Scientist: The starting design is an antibody Fv against a bacterial sulfurtransferase TusA family protein.

Target sequence: MSELPDAHVEWDAGRLGCGEVLVMLRSRMRRLAGGQVLKVTVRDLGAPEEMPAWCRMTRRRLLRADHPDYWIEQRQEP

Starting design: VH: EVQLVESGGGLVQPGGSLRLSCAASGFTISDGVVHWVRQAPGKGLEWVASILPDDDITYYADSVKGRFTISADTSKNTAYLQMNSLRAEDTAVYYCARGGLGRGLGAFDYWGQGTLVTVSS VL: DIQMTQSPSSLSASVGDRVTITCRASQSIRNFLAWYQQKPGKAPKLLIYSASTLQSGVPSRFSGSRSGTDFTLTISSLQPEDFATYYCQQYYSVESYTFGQGTKVEIK

Predicted complex (target, then binder):
């Protein structure tokens, strides 16, 4: 059993496609303070490729990717 | 309809400066990514810089780091490229482009018409 | 940097021909590969993203495929409006987007 950091917020994206999730993800992450963690559930089969790419582009740390679940740490801000 | 319109190109001497503008319509630049891509006459495409305005994140190609600055004014829905210490090899058509919506990253799905920058004595 | 090696540099073809252009990445980029069409004096136009997904409004004669780090753009039956230069581009690395050098498709 792997130990994971506690998520501060959880979001089940239901049947939303990955493209829709990524648009919404910026808004949802904006609500977190730096260092807080969102657990998001993305069932779209594109998510294993798209979620890590989004994290790299936006400089958010992907703490764990275990499709359909992804743990994303909000960026520390100046 | 999504549109990007570049402006500010022209003739400038080596060592000079220019500021390019990319006016966006049909989408909000703070929701996405804006890129600058250049093309020297008769040559291929070269990515220059990117900005994620909402995140205040910028990326630069090695060839322009320290000389070019990408920025955005979200109230005007416009991105800018400040080009300093210009060199002959910076001569190119400069395009702005949008990253694909809803992917967080993207292929560049909409491009402006380009603006020509000529760096010559 | 991820290098994108595109081949051929140019080709001549007739209307109706099947045309294949290849692009090789210097490392894995998964499916983060786009294809663009550019006509003289015009901005590039996105044809394909995610290696094989057609952009809205692009004719179905265009297709893309991936085998490892090798990517292929195919035009199944070349049309007069398809004479242009084609570029591949990786968008896997957010710090260094790179394009292939281009393939010019000309009338034979």
């Amino acid at each position: 059993m792997s130990e994971l950091p506690d998520a501060h917020v959880e979001w089940d994206a239901g049947r939303l496609g990955c493209g829709e999730v990524l648009v919404m993800l910026r808004s949802r992450m904006r609500r977190l303070a730096g260092g807080q963690v969102l657990k998001v559930t993305v069932r779209d089969l594109g998510a294993p490729e798209e979620m890590p790419a989004w994290c790299r582009m936006t400089r958010r740390r992907l703490l764990r990717a275990d499709h359909p679940d992804y743990w994303i740490e909000q960026r520390q801000e100046p | 309809e999504v549109q990007l319109v570049e402006s500010g190109g022209g003739l400038v001497q080596p060592g000079g400066s220019l500021r390019l503008s990319c006016a966006a319509s049909g989408f909000t630049i703070s929701d996405g990514v804006v890129h600058w891509v250049r093309q020297a006459p008769g040559k291929g495409l070269e990515w220059v810089a990117s900005i994620l305005p909402d995140d205040d994140i910028t990326y630069y190609a090695d060839s322009v780091k320290g000389r070019f600055t990408i920025s955005a004014d979200t109230s005007k829905n416009t991105a800018y490229l400040q080009m300093n210490s210009l060199r002959a090899e910076d001569t190119a058509v400069y395009y702005c482009a949008r990253g694909g919506l809803g992917r967080g990253l993207g292929a560049f799905d909409y491009w402006g018409q380009g603006t020509l920058v000529t760096v010559s004595s | 940097d991820i290098q994108m090696t595109q081949s051929p540099s140019s080709l001549s073809a007739s209307v109706g021909d099947r045309v294949t252009i290849t692009c090789r990445a210097s490392q894995s980029i998964r499916n983060f590969l786009a294809w663009y069409q550019q006509k003289p004096g015009k901005a590039p136009k996105l044809l394909i993203y995610s290696a094989s997904t057609l952009q809205s409004g692009v004719p179905s004669r265009f297709s893309g495929s991936r085998s490892g780090t090798d990517f292929t753009l195919t035009i199944s039956s070349l049309q007069p409006e398809d004479f242009a230069t084609y570029y591949c581009q990786q968008y896997y690395s957010v710090e260094s987007y790179t394009f292939g050098q281009g393939t010019k498709v000309e009338i034979k």

How does it sit?

Colleague: The structures and the effects on binding are all predictions, and they may be mistaken. Numbering runs sequentially along each chain. Binder residues carry VH or VL, and the rest belong to the target.

In CDR-H2, VH Asp54 forms a salt bridge with Arg30, and VH Asp55 pairs with Arg26 and Arg60. VH Ile57, Thr58 and Tyr59 lie along the target's loop at Arg59. Met57, in a target helix, is surrounded by VH Val33, Leu52 and Leu105 and VL Val94. CDR-L1 meets Glu49 through VL Arg30, Asn31 and Phe32.

Scientist: The first step combines VH D55F and I57R. What happens?

Colleague: The pair is predicted to be damaging. VH Asp55 pairs with arginines and VH Ile57 rests against Thr58, Arg59 and Arg75, whereas the variant has no reliable placement. Removing an acid and adding a positive charge plausibly suits this basic patch poorly, though neither mutation is isolated.

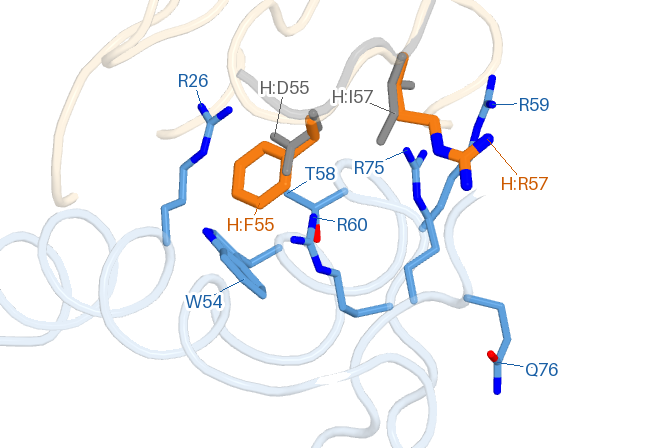
VH D55F and I57R laid onto the earlier pose near Arg26, Arg59, Arg60 and Arg75, with old side chains gray, new ones orange and target residues blue. These views use one predicted model apiece and draw its polar contacts as dashes; some don't hold up in repeat predictions, and the text doesn't count them.

Scientist: What about VL R30Y in CDR-L1?

Colleague: That is predicted to be tolerated, with no real change. The arginine lies against Glu49, which tyrosine only grazes. New VH contacts with Arg26 and Thr58 may compensate. The starting design remains the current lead.

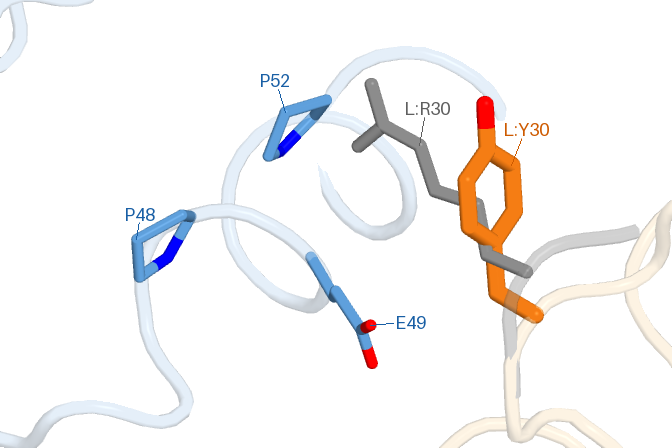
VL R30Y beside Pro48, Glu49 and Pro52.

Scientist: And VH D54L with D55G?

Colleague: Together they are predicted to be damaging. Neither leucine nor glycine can replace the salt bridges to Arg26, Arg30 and Arg60. That is a likely cause, but the variant's position is too uncertain to describe new contacts.

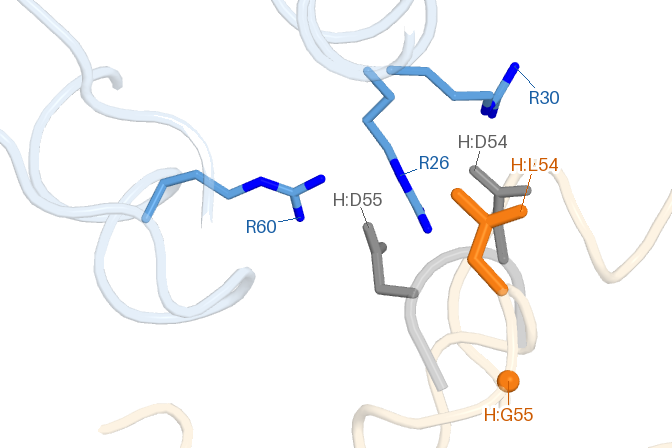
VH D54L and D55G laid onto the earlier pose near Arg26, Arg30 and Arg60.

Scientist: How does VH Y59F with VL Y97V fare?

Colleague: The prediction is damaging, with no dependable binding geometry. VH Tyr59 hydrogen-bonds to Arg59 and the Met57 backbone, and phenylalanine lacks the hydroxyl for such bonds. VL Tyr97 only brushes Met57, but its replacement could also contribute.

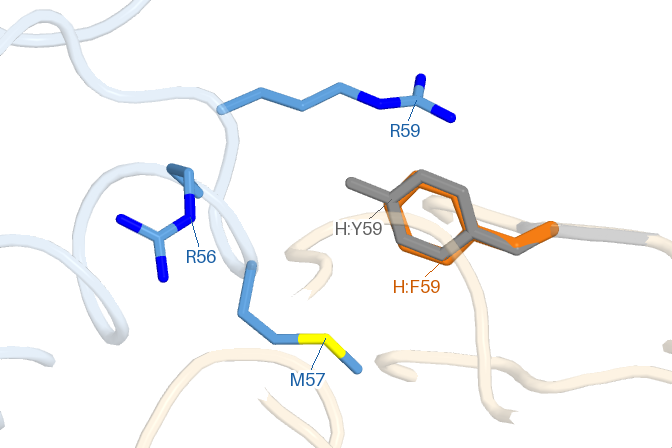
VH Y59F laid onto the earlier pose near Arg56, Met57 and Arg59.

Scientist: What does VH D54E do?

Colleague: It is predicted to be tolerated. Glutamate keeps the Arg30 salt bridge, and its longer side chain leans against Arg26 and Arg30. Either acid seems to serve, and the current lead keeps aspartate.

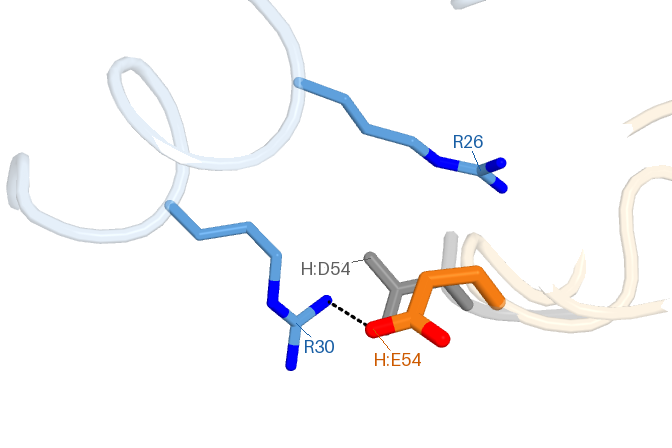
VH D54E beside Arg26 and Arg30.

Scientist: Next come VL N31S and V94P.

Colleague: This step is predicted to be advantageous and becomes the current lead. Serine largely gives up the asparagine's hold on Glu49, including a hydrogen bond, while proline in CDR-L3 preserves the valine's contact with Met57. The contacts don't explain the gain. Proline might steady the loop, but the mutations aren't separated.

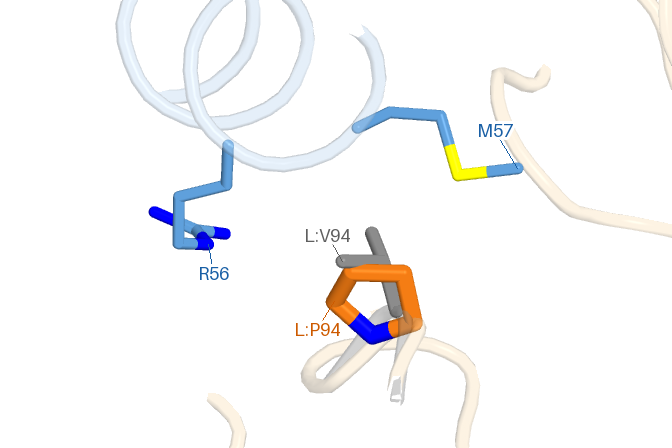
VL V94P beside Arg56 and Met57.

Scientist: What does VL R30Y do on this background?

Colleague: Here it is predicted to be advantageous, and it is carried forward. The arginine now has a salt bridge to Glu49, which tyrosine gives up while still resting against that residue. Why this helps is unclear, but the earlier neutral result suggests that a mutation's value depends on its neighbours.

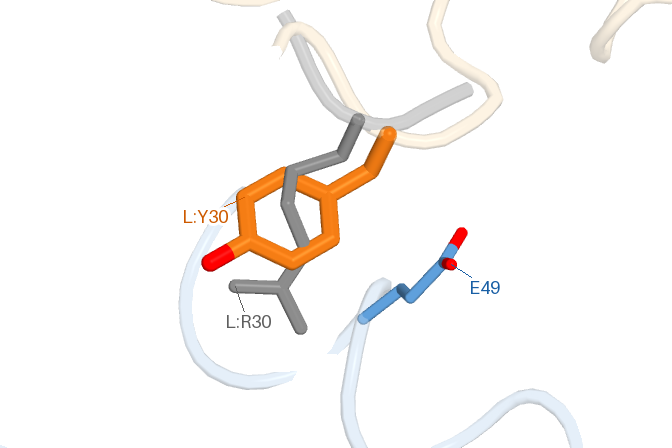
VL R30Y beside Glu49.

Scientist: How about VH G32L in CDR-H1?

Colleague: It comes out neutral in the prediction and isn't retained. Leucine, like glycine, hardly reaches Arg26. Elsewhere, CDR-H3 gains contacts with Glu49, Glu50 and Trp54, while VL Phe32 and Arg66 lose theirs with Glu49, perhaps an even trade.

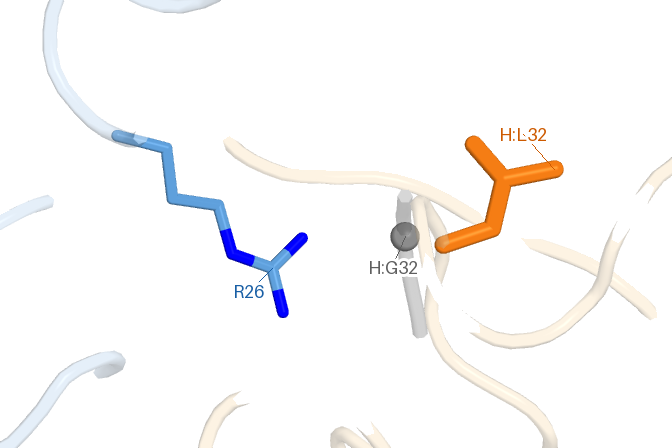
VH G32L near Arg26.

Scientist: Suppose VH L105G comes with VL S50H and Y97K.

Colleague: That combination is predicted to be damaging. Glycine removes the CDR-H3 leucine's contact with Met57, and VL Tyr92 loses its backbone hydrogen bond to Arg56. The histidine gains a hydrogen bond to Glu50 and the lysine lies against Met57, but these apparently don't compensate.

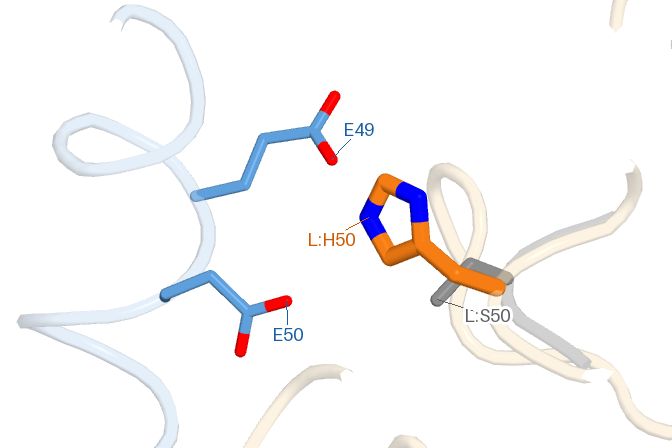
VL S50H near Glu49 and Glu50.

Scientist: What follows from VH I57F and T58M?

Colleague: They are predicted to be severely damaging. In the current lead, VH Ile57 fits against Thr58, Arg59 and Arg75, and the VH Thr58 backbone bonds to Arg59. The variant finds no convincing position, so bulkier residues may disturb this close fit.

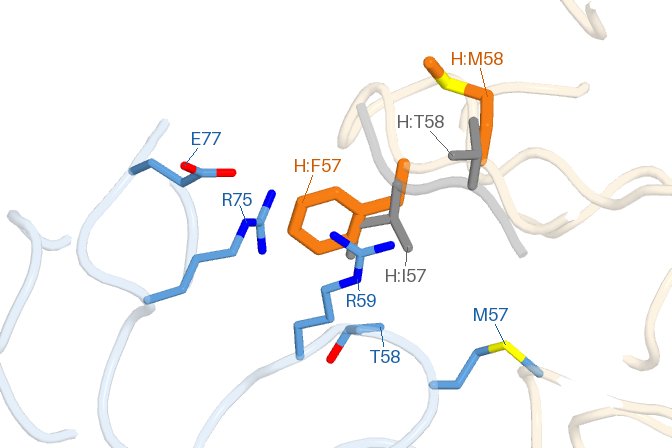
VH I57F and T58M near the target's Thr58, Arg59 and Arg75.

Scientist: And VL Y92W with Y97W, both in CDR-L3?

Colleague: The predicted effect is damaging. VL Trp92 keeps the tyrosine's backbone bond and packing with Arg56, and VL Trp97 makes fuller contact with Met57. Nothing there accounts for the loss, although larger rings could strain the loop.

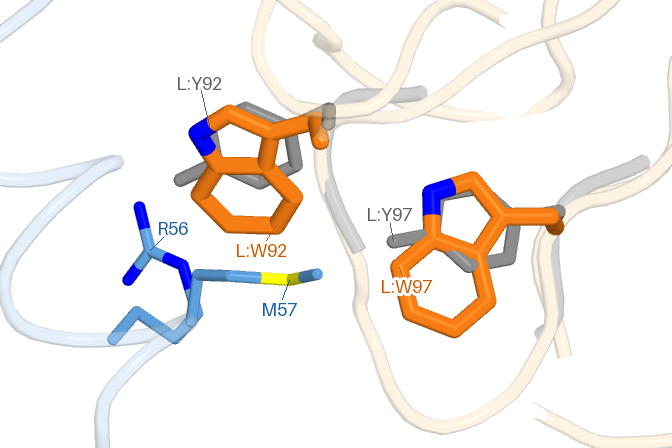
VL Y92W and Y97W beside Arg56 and Met57.

Scientist: What about VH D55E with VL E95D?

Colleague: These are predicted to be advantageous, and both enter the current lead. VH Glu55 keeps the Arg60 salt bridge and the backbone bond to Arg75, while trading a salt bridge with Arg26 for one with Arg75. Its longer reach may suit those arginines. VL residue 95 stays off the target in either form, though an indirect contribution remains possible.

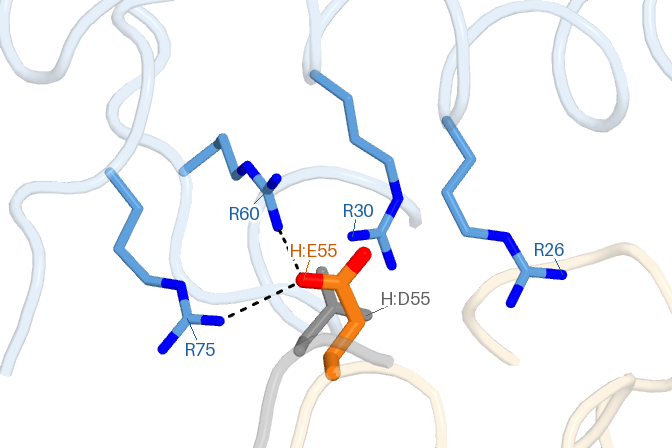
VH D55E among Arg26, Arg30, Arg60 and Arg75.

Scientist: How do VH T58D, G102Y and L105V do together?

Colleague: They are predicted to be tolerated, and the current lead stands. Aspartate keeps the backbone bond to Arg59, which needs no particular side chain. Valine covers Ala53 and Met57 as leucine does, and tyrosine, like the glycine, only skims the helix around Val23. VH Asp31 gains a salt bridge to Arg26, without overall benefit.

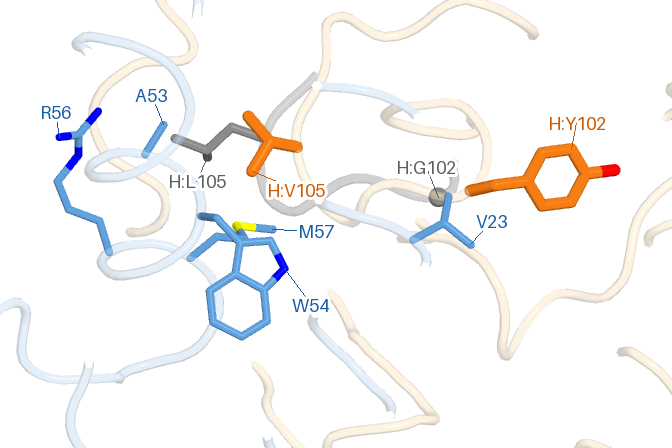
VH L105V and G102Y near Val23, Ala53, Trp54 and Met57.

Scientist: And VH V33M alongside VL Y92E?

Colleague: This step is predicted to be strongly damaging. Glutamate forms a salt bridge with Arg56 but loses the tyrosine's packing and backbone bond. The methionine still touches Met57, while VH Leu52 and Tyr59 no longer pack there. Crowding at VH 33 or loss of the ring could be responsible.

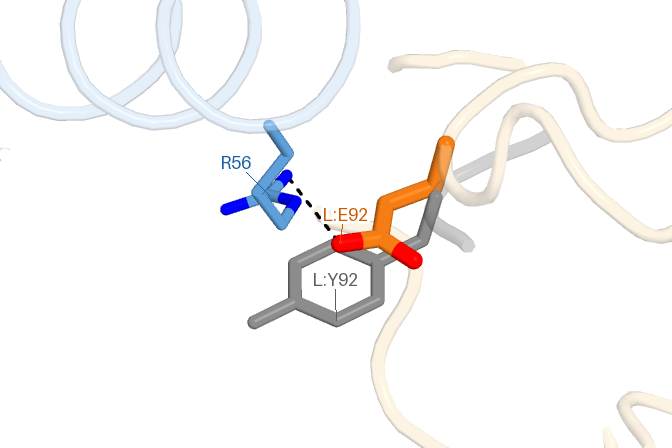
VL Y92E beside Arg56.

Scientist: What happens with VH V34M, VH D56G and VL Y91G?

Colleague: The set is predicted to be advantageous and is carried forward. None of these positions holds the target before or after. Elsewhere, VH Asp31 gains a salt bridge to Arg26 and VH Leu105 reaches Leu22, while VH Val33, Leu52 and Tyr59 lose packing against Met57. I would infer that the loops settle differently, without crediting any single mutation.

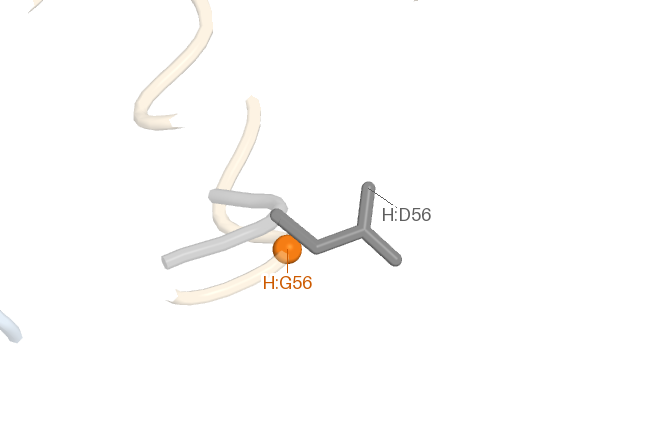
VH D56G, with no target residue close enough to be drawn.

Scientist: How about VH V33L with VL S31R and P94L?

Colleague: Heavily damaging, according to the prediction. VL Ser31 by now hydrogen-bonds to Glu49 through both backbone and side chain, and arginine replaces that with a salt bridge. VH Leu33 presses closer to Met57, and VL Leu94 keeps the proline's contacts with Arg56 and Met57. VL Tyr92 loses its backbone bond to Arg56, so the added bulk may shift the interface.

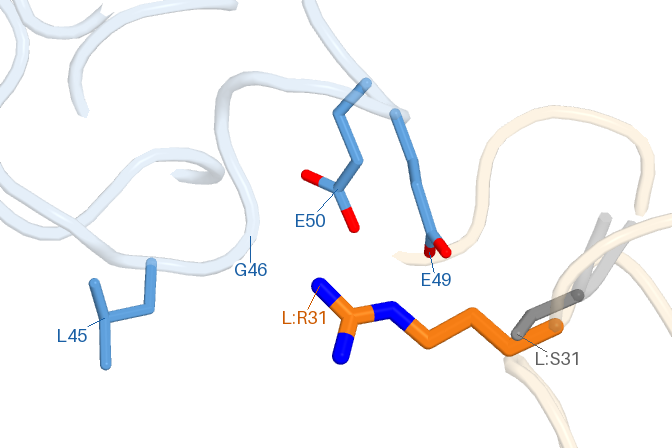
VL S31R near Glu49 and Glu50.

Scientist: What does VL Y30E do?

Colleague: It is predicted to be tolerated but isn't adopted. Glutamate lies against Glu49 as tyrosine does, despite their like charges, and VH Tyr59 gains a hydrogen bond to Arg59. Charge matching seems to matter little at VL 30.

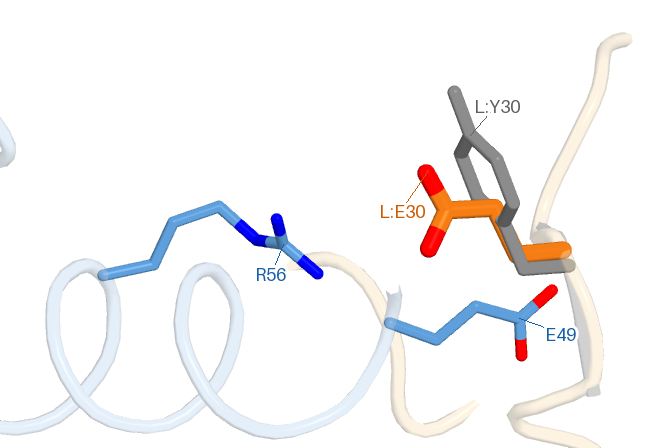
VL Y30E near Glu49 and Arg56.

Scientist: And VL F32Y?

Colleague: That mutation is predicted to be damaging. The ring still covers Glu49, Glu50 and Ala53, and tyrosine adds hydrogen bonds to Glu50 and the Glu49 backbone. However, VL Ser31 loses its bonds to Glu49. The new hydroxyl may disrupt a better arrangement next door.

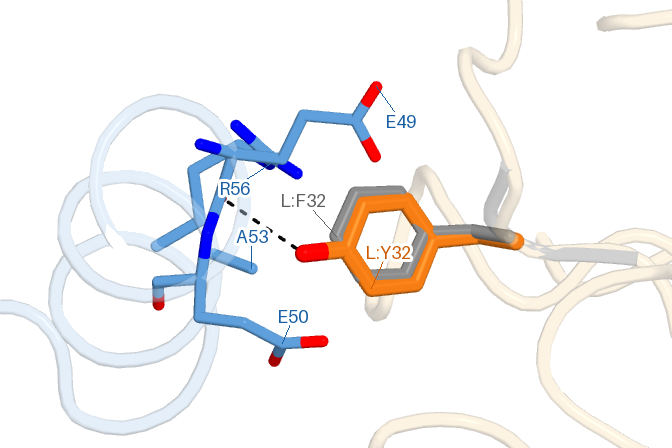
VL F32Y beside Glu49, Glu50 and Ala53.

Scientist: Which design comes out best overall?

Colleague: The one carrying VH V34M, D55E and D56G with VL R30Y, N31S, Y91G, V94P and E95D. It is predicted to be far better than the start, with a confidently modelled interface.

Final design: VH: EVQLVESGGGLVQPGGSLRLSCAASGFTISDGVMHWVRQAPGKGLEWVASILPDEGITYYADSVKGRFTISADTSKNTAYLQMNSLRAEDTAVYYCARGGLGRGLGAFDYWGQGTLVTVSS VL: DIQMTQSPSSLSASVGDRVTITCRASQSIYSFLAWYQQKPGKAPKLLIYSASTLQSGVPSRFSGSRSGTDFTLTISSLQPEDFATYYCQQGYSPDSYTFGQGTKVEIK

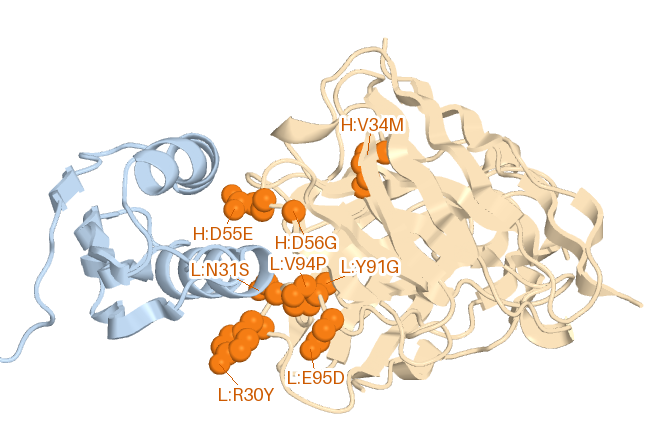
The whole final complex, with the target pale blue, the binder pale orange and side chains that differ from the start as orange spheres.

Scientist: So what does this target want from a binder?

Colleague: The predictions favor acids facing its arginines: VH Asp31 at Arg26, aspartate or glutamate at VH 54 near Arg30, and VH Glu55 at Arg60 and Arg75. Along the Arg59 loop, they favor VH Ile57, a backbone bond from VH 58, and VH Tyr59 with its hydroxyl.

Around Ala53, Arg56 and Met57, the favored residues are leucine or valine at VH 105, VL Pro94, and VL Tyr92 with its backbone bond intact. At Glu49, they are a small hydrogen-bonding VL Ser31 and a nonpolar VL Phe32, supported by a salt bridge from framework VL Arg66. VL 30 is more permissive.

The predictions argue against a hydroxyl on VL Phe32. They also caution against stripping the acids at VH 54 and 55 or enlarging VH 33 and 57, although those mutations only appear in combinations. Above all, they disfavor new salt bridges or hydrogen bonds that cost the existing hydrogen bonds to Arg56 and Glu49.